Mutations in a minibinder against a halobacterial DNA-binding protein

The starting design is a 68-residue minibinder with three helices and a long acidic loop after the first. It has no reliable modelled position on its target, a CRISPR locus-related DNA-binding protein from Halobacteria. All structures and binding effects here are computed, not measured, and reflect how a structure prediction model judges the interface.

Target sequence: MARMTTFIATIGFDSTRVTRPVLTYGLEEGDEIVLVQPADDGENDRSNEAREDVRRMVTELQPNVTVDSVALDPEKFYEGIRQSIDRIKSESDDVVLVLGGGARDIYLPVSFSAFLARDEIHTVLQFSDITGSVSEIQIPNFVDPLGDSVVETLEAIVDADEETSLTFISNTLDVAKSTVARHVSELEERGFVRSEKHGKSKMVYPTEEGRLAIDINVF

Starting binder sequence: SFANRAIAIMLFLAAIYMNAGDDDDEYDDDDGGGSSADDALIRLLQQLAPFADPDTRELIERILRRAQ

Modelled complex:
């Protein structure tokens, strides 16, 4: 229960894009907040004010939380990805990635790093200015290869177009139901399908990311 | 299909970026320009294209031509 968390958060001019997800998730003693900002941004009053707002929140709520910064060069997209991955992988605590703040030249490389360091990230949160809410984002695993037989299972699930059963898929592919179950488990872990038990039957349906993977032949 | 995995990542990033909304108001261009979300996708694809293998680069370039 006393797990420490490192929040890695992109920040721009609106501190609430950081503070709302952090408070929604829960800020505890011993946690760390890492603010990802543009390099050479220390002369920007609005950016300084936003970062000060975050520090003020921490001081008022949890005096033993530290606030650190990572500076990315917005003109060096791939260097920003590498720096973000390096910071994520350096953390021994649970990493919570907080997206939604910051300019696109900071937001996009940090978001891209979530795919490459997916296994090192505990949770991805995003504040949406459009909906005014905090949501958890499930990062699909497009990076690792997927076995041909597992792809065939995903194809069959996508072709069913609606919720379907493991039995239907097993019969369609002429593959043992236990094999389909293993494929569905892998596909769900990778973010391409969801499953639900309805009585004794396990029902499955594709996610939007699973549909995309088939539509453009990702695997 | 390594190339298509990179494209899928870029499409997902564009989608979550558009859902987040813009936290950057450093645009002083009065003519309004193009869509911020469209510009972000185009810029990401342009920045990654030189590092893609030939098949992926060709696909990216075809997508970019259609976006214009």
């Amino acid at each position: 229960m006393a797990r420490m968390t490192t929040f890695i958060a992109t920040i721009g001019f609106d501190s609430t894009r950081v503070t709302r997800p952090v408070l929604t998730y829960g800020l505890e003693e011993g946690d760390e907040i890492v603010l990802v900002q543009p390099a050479d941004d220390g002369e920007n009053d609005r950016s300084n004010e936003a970062r000060e707002d975050v520090r003020r929140m921490v001081t008022e709520l949890q005096p033993n939380v530290t606030v650190d910064s990572v500076a990315l060069d917005p003109e060096k997209f791939y260097e920003g990805i590498r720096q973000s991955i390096d910071r994520i992988k350096s953390e021994s605590d649970d990493v919570v990635l907080v997206l939604g703040g910051g300019a696109r030249d900071i937001y996009l490389p940090v978001s891209f790093s979530a795919f490459l360091a997916r296994d090192e990230i505990h949770t991805v949160l995003q504040f949406s200015d459009i909906t005014g809410s905090v949501s958890e984002i499930q990062i699909p695993n497009f990076v690792d290869p997927l076995g041909d037989s597992v792809v065939e299972t995903l194809e069959a699930i996508v072709d069913a177009d609606e919720e379907t059963s493991l039995t239907f898929i097993s019969n369609t592919l002429d593959v043992a139901k236990s094999t389909v179950a293993r494929h569905v488990s892998e596909l769900e872990e990778r973010g391409f399908v969801r499953s639900e038990k309805h009585g004794k039957s396990k029902m499955v349906y594709p996610t939007e990311e699973g549909r995309l993977a088939i539509d453009i032949n990702v695997f | 299909s390594f190339a298509n995995r990179a494209i899928a990542i870029m499409l997902f990033l564009a989608a979550i970026y558009m859902n987040a909304g813009d936290d950057d108001d450093e645009y002083d261009d009065d003519d309004g320009g193009g869509s911020s979300a469209d510009d972000a996708l185009i810029r990401l694809l342009q920045q990654l294209a030189p590092f893609a293998d030939p098949d992926t680069r060709e696909l990216i370039e075809r997508i970019l031509r259609r976006a214009q």

Every mutation is in the binder, and each round is compared with the parent, the best design up to that point.

Round 1. M to L at position 18, D to G at 24, D to P at 25 and S to L at 36 give a predicted gain. The binder now has a defined pose. Its P25, in the long loop, lies against target F13, while L36 in helix 2 rests on target E75 and hydrogen-bonds through its backbone to target D105. Binder L18 and G24 only graze the surface. Removing two aspartates may ease repulsion near this acidic patch, though no mutation is tested alone. The variant becomes the parent.

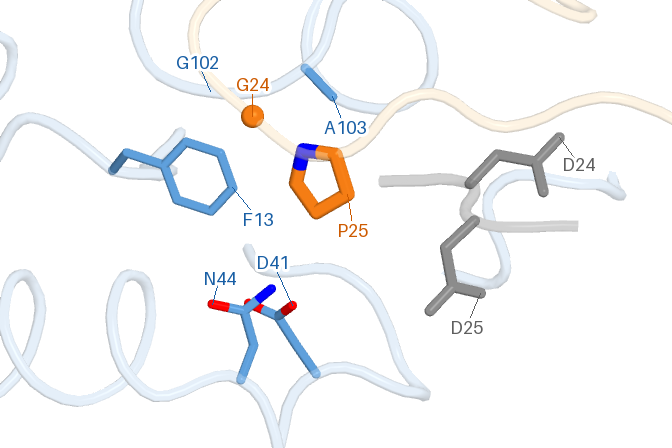
D to P at 25 and D to G at 24 near target F13, G102 and A103, with the old binder laid onto the new pose (old side chains gray, new ones orange, target residues blue). Throughout, dashed lines are the polar contacts of just the one model drawn; the text goes by what most predictions agree on, which may be fewer bonds.

Round 2. S to R at position 1, F to R at 12, Y to K at 27 and L to M at 36 bring a large predicted loss. No dependable pose remains. In the parent, F12 of helix 1 sits among target F115, I139, P140 and E209, and Y27 of the loop lies on target P38, P74 and D105. Charged, flexible side chains are probably poor substitutes for these rings, even with acids nearby.

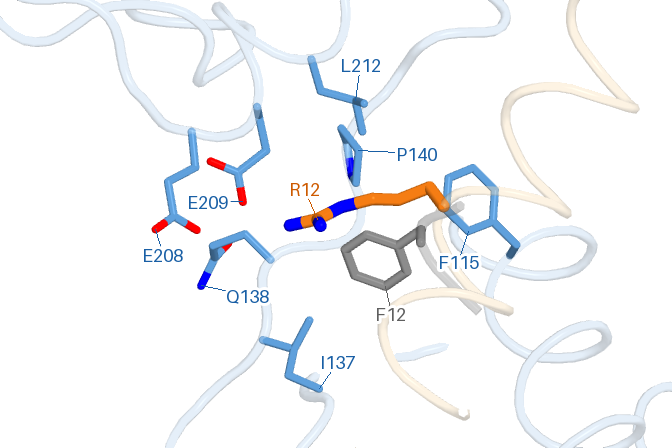
F to R at 12, with target F115, I137, P140 and E209.

Round 3. With G to D at position 24, P to D at 25 and Y to D at 27, the variant scores below the parent. Its placement becomes uncertain. The loop gives up the proline on target F13 and the tyrosine on target P38 and P74, and its added negative charge may be repelled by target D40, D41 and D105.

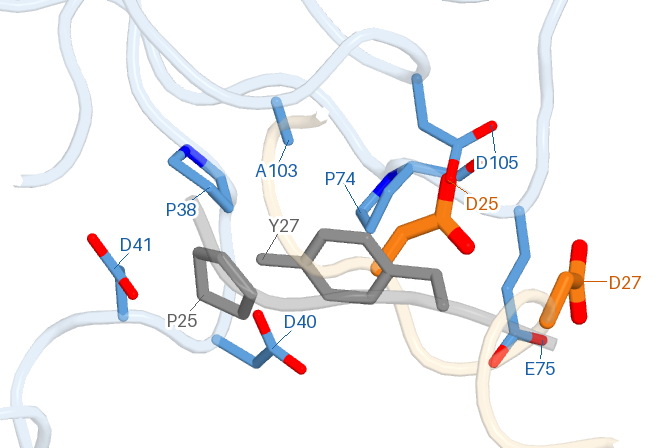
Y to D at 27 and P to D at 25, laid onto the earlier pose, with target P38, D40, P74 and D105.

Round 4. L to V at position 13, I to M at 16, N to A at 19 and A to T at 40 are together expected to help. In helix 1, V13 keeps the contact with target F112 and exchanges S111 for F115. Binder M16 trades packing on target Y107 for backbone hydrogen bonds to Y107 and Q126. Binder A19 loses the asparagine's bonds to target Q126 and S128 but retains a backbone link to D129. In helix 2, T40 newly reaches target F77. Better coverage of the target's aromatic rings may outweigh the lost polar contacts. All four mutations are carried forward.

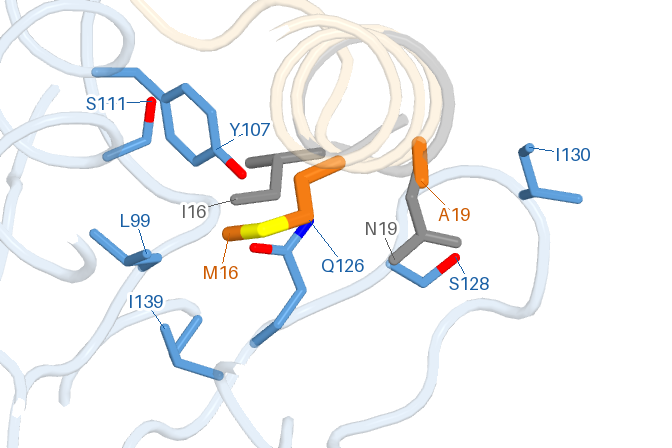
N to A at 19 and I to M at 16, with target Y107, Q126 and S128.

Round 5. I to T at position 9, F to Y at 12 and L to M at 44 are predicted to be tolerated, with essentially no change. The smaller, more polar T9 in helix 1 keeps target F115 but loses F112 and F142. Binder Y12 stays at the phenylalanine's site, and M44 in helix 2 extends to target F77, Y78 and F112. These changes may offset one another. The parent is retained.

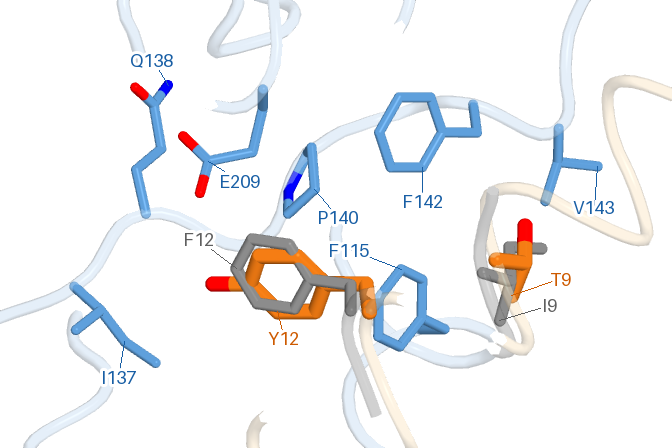
F to Y at 12 and I to T at 9, with target F115, P140, F142 and E209.

Round 6. R to E at position 5, G to L at 24, Y to A at 27 and D to S at 53 are expected to hurt badly. The model can no longer place the binder with confidence. The parent's R5, early in helix 1, hydrogen-bonds to the backbone of target V143 and lies on V218 and F219. Glutamate cannot donate that bond and would bring negative charge near target D144. Removing the binder's Y27 ring could matter as much.

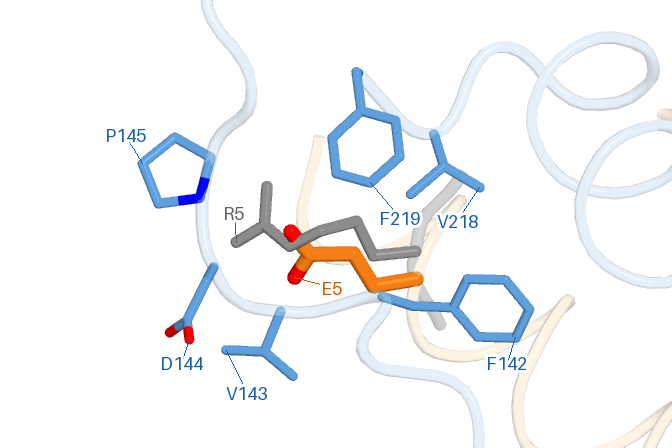
R to E at 5, with target V143, D144, V218 and F219.

Round 7. The variant with Y to K at position 17, G to F at 21, D to S at 23 and Y to W at 27 scores far below the parent. It lacks a settled pose. Binder Y17 in helix 1 had covered target R104, Y107 and L108, and a lysine there would face the positive R104. Binder D23 had tied the loop to the backbone of target F13, D14 and G102, which the shorter serine may do less well.

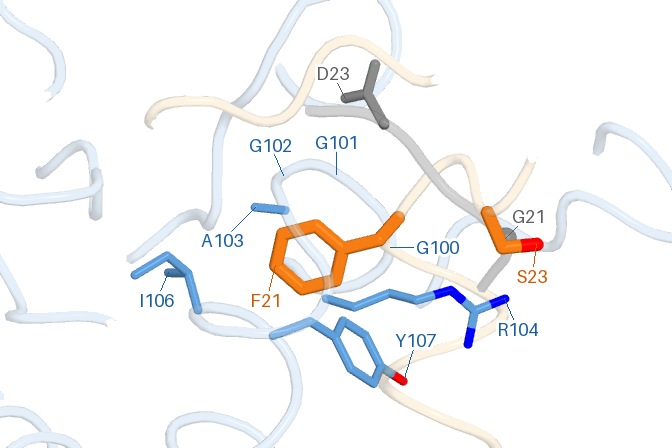
D to S at 23 and G to F at 21, laid onto the earlier pose, with target G101, G102, R104 and Y107.

Round 8. F to E at position 12, G to P at 21, Y to V at 27 and D to N at 53 are predicted to be very damaging. Again the pose is unresolved. Glutamate would put a charge beside the nonpolar target F115 and I137, close to the like-charged E209, and valine cannot match the reach of binder Y27. The loop residues replaced at 21 and 53 had little or no target contact.

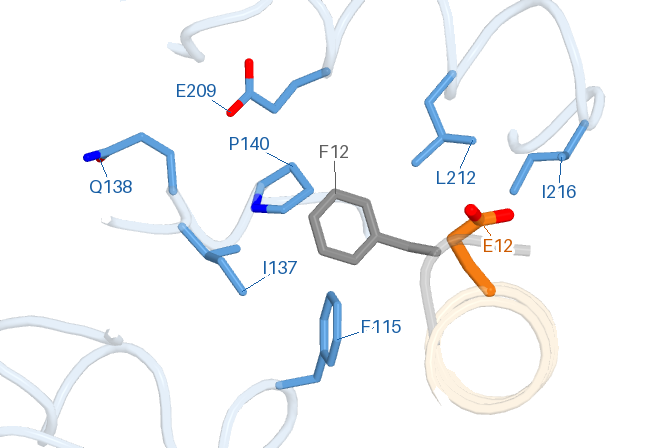
F to E at 12, with target F115, I137, P140 and E209.

Round 9. A large predicted loss follows G to A at position 21, D to L at 22, D to L at 38 and L to A at 41. No reliable pose emerges. In helix 2, the mutations remove the salt bridge from D38 to target R104 and shorten L41, which lay against target L108. These seem likelier causes than the loop changes, where the parent only brushes the target.

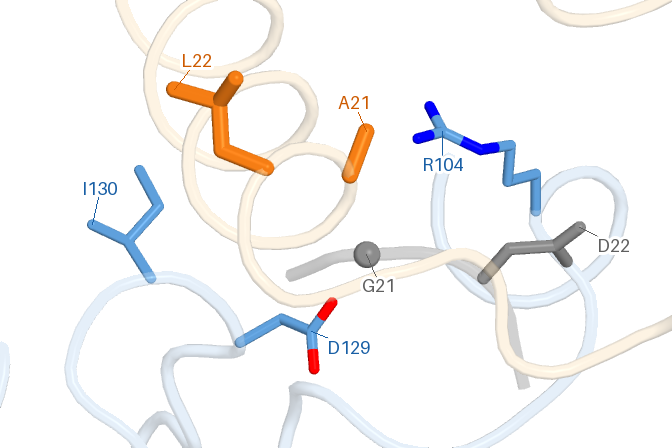
D to L at 22 and G to A at 21, laid onto the earlier pose, with target R104, D129 and I130.

Round 10. With F to I at position 12, A to L at 20, T to R at 40 and L to V at 41, the design is predicted to bind more weakly. Binder I12 keeps target F115 and P140 but exchanges I137 and E209 for F142 and L212. Binder L20 adds a contact with target G100, R40 adds L108, and V41 stays on L108. However, the backbone bonds from binder M16 and A19 disappear, suggesting that the end of helix 1 is less well seated.

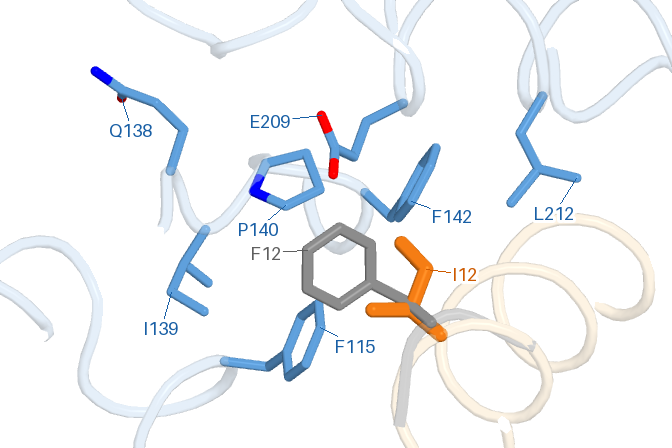
F to I at 12, with target F115, P140, F142 and L212.

Round 11. Y to W at position 17, D to F at 23, T to W at 40 and L to Y at 44 score far below the parent. Binder W17 keeps the tyrosine's packing partners but loses its hydrogen bond to target R104, while W40 adds target L108 and Y44 hardly engages. Binder F23 lies on target G100, G101 and Y107 without any of the aspartate's hydrogen bonds. Exposed backbone at this site probably suits a polar partner better than a ring.

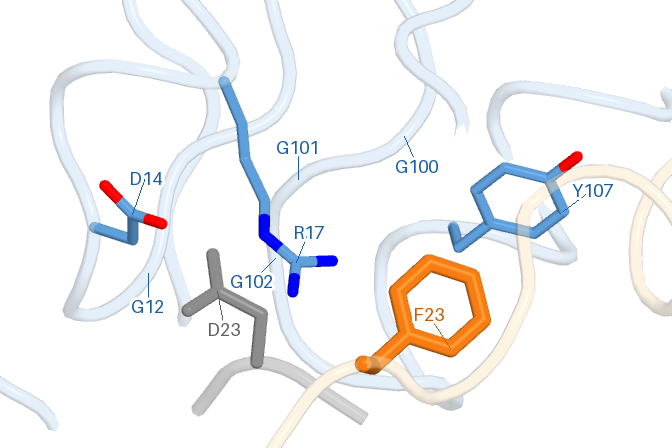
D to F at 23, with target D14, R17, G101, G102 and Y107.

Round 12. G to P at position 21, D to N at 53 and T to A at 56 yield a large predicted gain. Where glycine barely met the target, P21 fits against target R17, G101 and D129, and may stiffen the loop. Nearby, the backbones of binder Y17 and A20 gain bonds to target R104. Binder N53, just before helix 3, donates a hydrogen bond to the backbone of target I216, which aspartate's side chain cannot do, and A56 keeps the contact with I216. Both P21 and N53 appeared in round 8, where the loss of F12 and Y27 may have masked any benefit. This variant is the new parent.

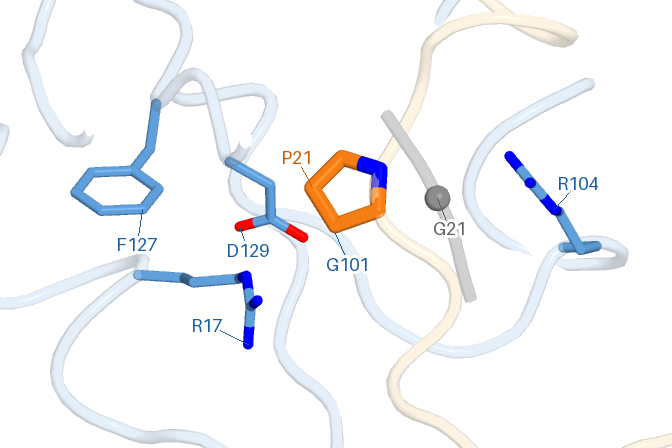
G to P at 21, with target R17, G101, R104 and D129.

Round 13. R to V at position 5, M to I at 10, G to A at 24 and D to L at 55 are expected to hurt substantially. Binder V5 still meets target F142 and V143 but loses the arginine's hydrogen bond and its reach to D144, P145, V218 and F219. Binder I10 leaves target F112, and L55 in helix 3 leaves target I216. Closer packing of A24 on target F13 and A103 apparently does not compensate.

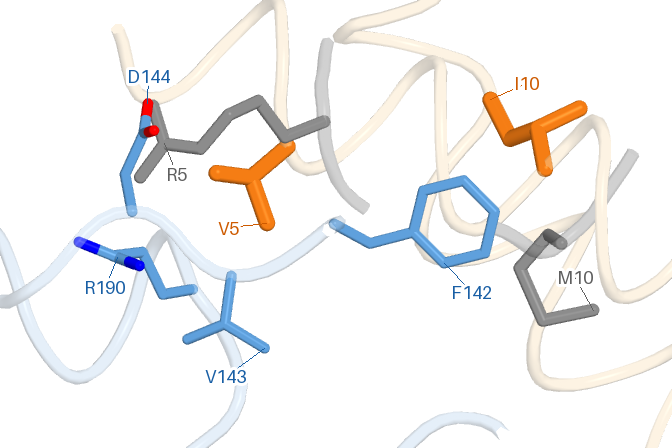
R to V at 5 and M to I at 10, with the old binder laid onto the new pose, near target F142, V143 and D144.

Round 14. After F to E at position 12, E to N at 26 and R to E at 62, the design is predicted to bind much more weakly. The pose shifts, and binder E12 retains only target F115, losing I137, P140 and E209. Positions 26 in the loop and 62 in helix 3 have no stable target contact before or after, so the charge at 12 is the likeliest cause.

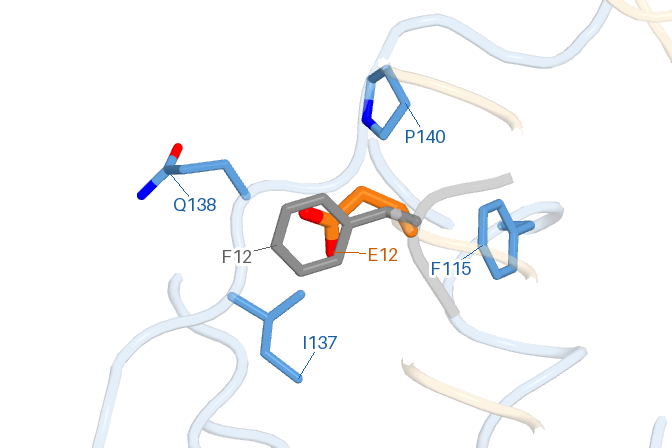
F to E at 12, with the old binder laid onto the new pose, near target F115, I137 and P140.

Round 15. M to F at position 10, L to Y at 18, G to W at 24 and D to H at 55 are predicted to be damaging. Binder F10 stays on target F112, Y18 remains peripheral, and H55 swaps packing on target I216 for a bond to the backbone of D215. Binder W24 spreads across target G12, F13, P38, D41, N44, S47 and A103, while both loop prolines lose some contact. The bulky ring may displace the loop, but the contacts do not clearly explain the result.

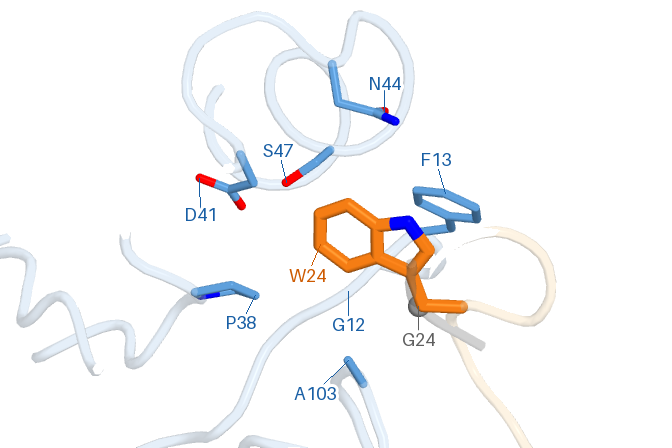
G to W at 24, with target F13, P38, D41, N44 and S47.

Round 16. M to L at position 16, G to S at 24, Y to D at 27 and L to I at 44 produce a large predicted loss. Binder D27 forms a salt bridge with target R104 but gives up the tyrosine's packing on P38, P74 and D105 and its hydrogen bond to D40. Binder I44 draws back from target F77. Modest new packing by L16 on target I137 and S24 on target G102 seems insufficient to replace these contacts.

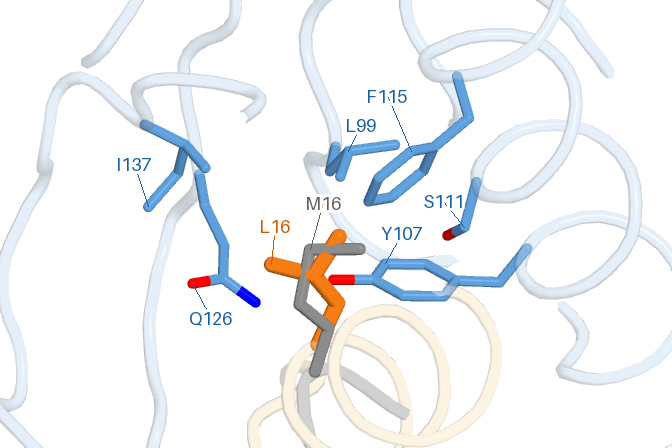
M to L at 16, with target L99, Y107, Q126 and I137.

Round 17. F to L at position 12, A to S at 37 and L to F at 59 score far below the parent. The pose becomes unreliable. Leucine is nonpolar but lacks the flat ring of binder F12. Serine adds a hydroxyl where A37 of helix 2 fits against target R104, D105 and L108, and F59 adds bulk to helix 3 near target L212 and I216. Any of these could be responsible.

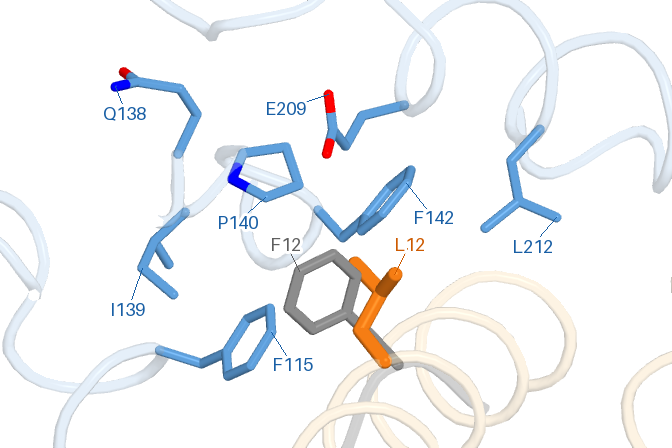
F to L at 12, with target F115, P140, E209 and L212.

The best design overall comes from round 12 and carries the mutations of rounds 1, 4 and 12. It has a confidently modelled interface and is predicted to bind much more tightly than the starting design.

Final binder sequence: SFANRAIAIMLFVAAMYLAAPDDGPEYDDDDGGGSLADDTLIRLLQQLAPFANPDARELIERILRRAQ

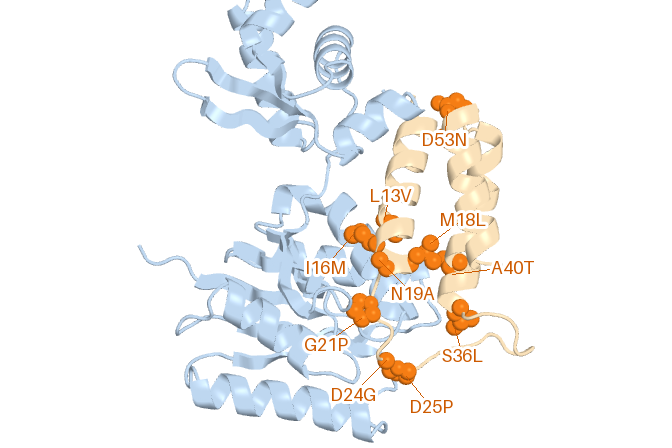
The final complex, with the target pale blue, the binder pale orange and side chains that differ from the start as orange spheres.

Because mutations are always combined, preferences at single positions are inferences. The predictions favor a nonpolar face on helix 1, with I9, M10 and V13 covering the target's F112 and F115 patch and an aromatic ring at binder position 12 beside target F115, I137 and P140. Tyrosine appears tolerated there, whereas every variant with a charged or aliphatic replacement scores lower. At either end of this helix, they favor R5 reaching the backbone of target V143, and Y17 lying on target R104 and L108.

In the binder's loop, the predictions favor prolines at 21 and 25, aspartate at 23 to meet target R17 and the neighboring backbone, glycine at 24, and tyrosine at 27 against target P38 and P74. Helix 2 contributes a small A37 beside target D105, with T40 and L44 on target F77, and the binder's N53 supplies a hydrogen-bond donor to target I216. The changes to avoid, on these predictions, are charge at position 12, extra acid at 24 and 25, replacement of Y27, and bulky rings that add contact at the expense of the loop's hydrogen bonds or fit.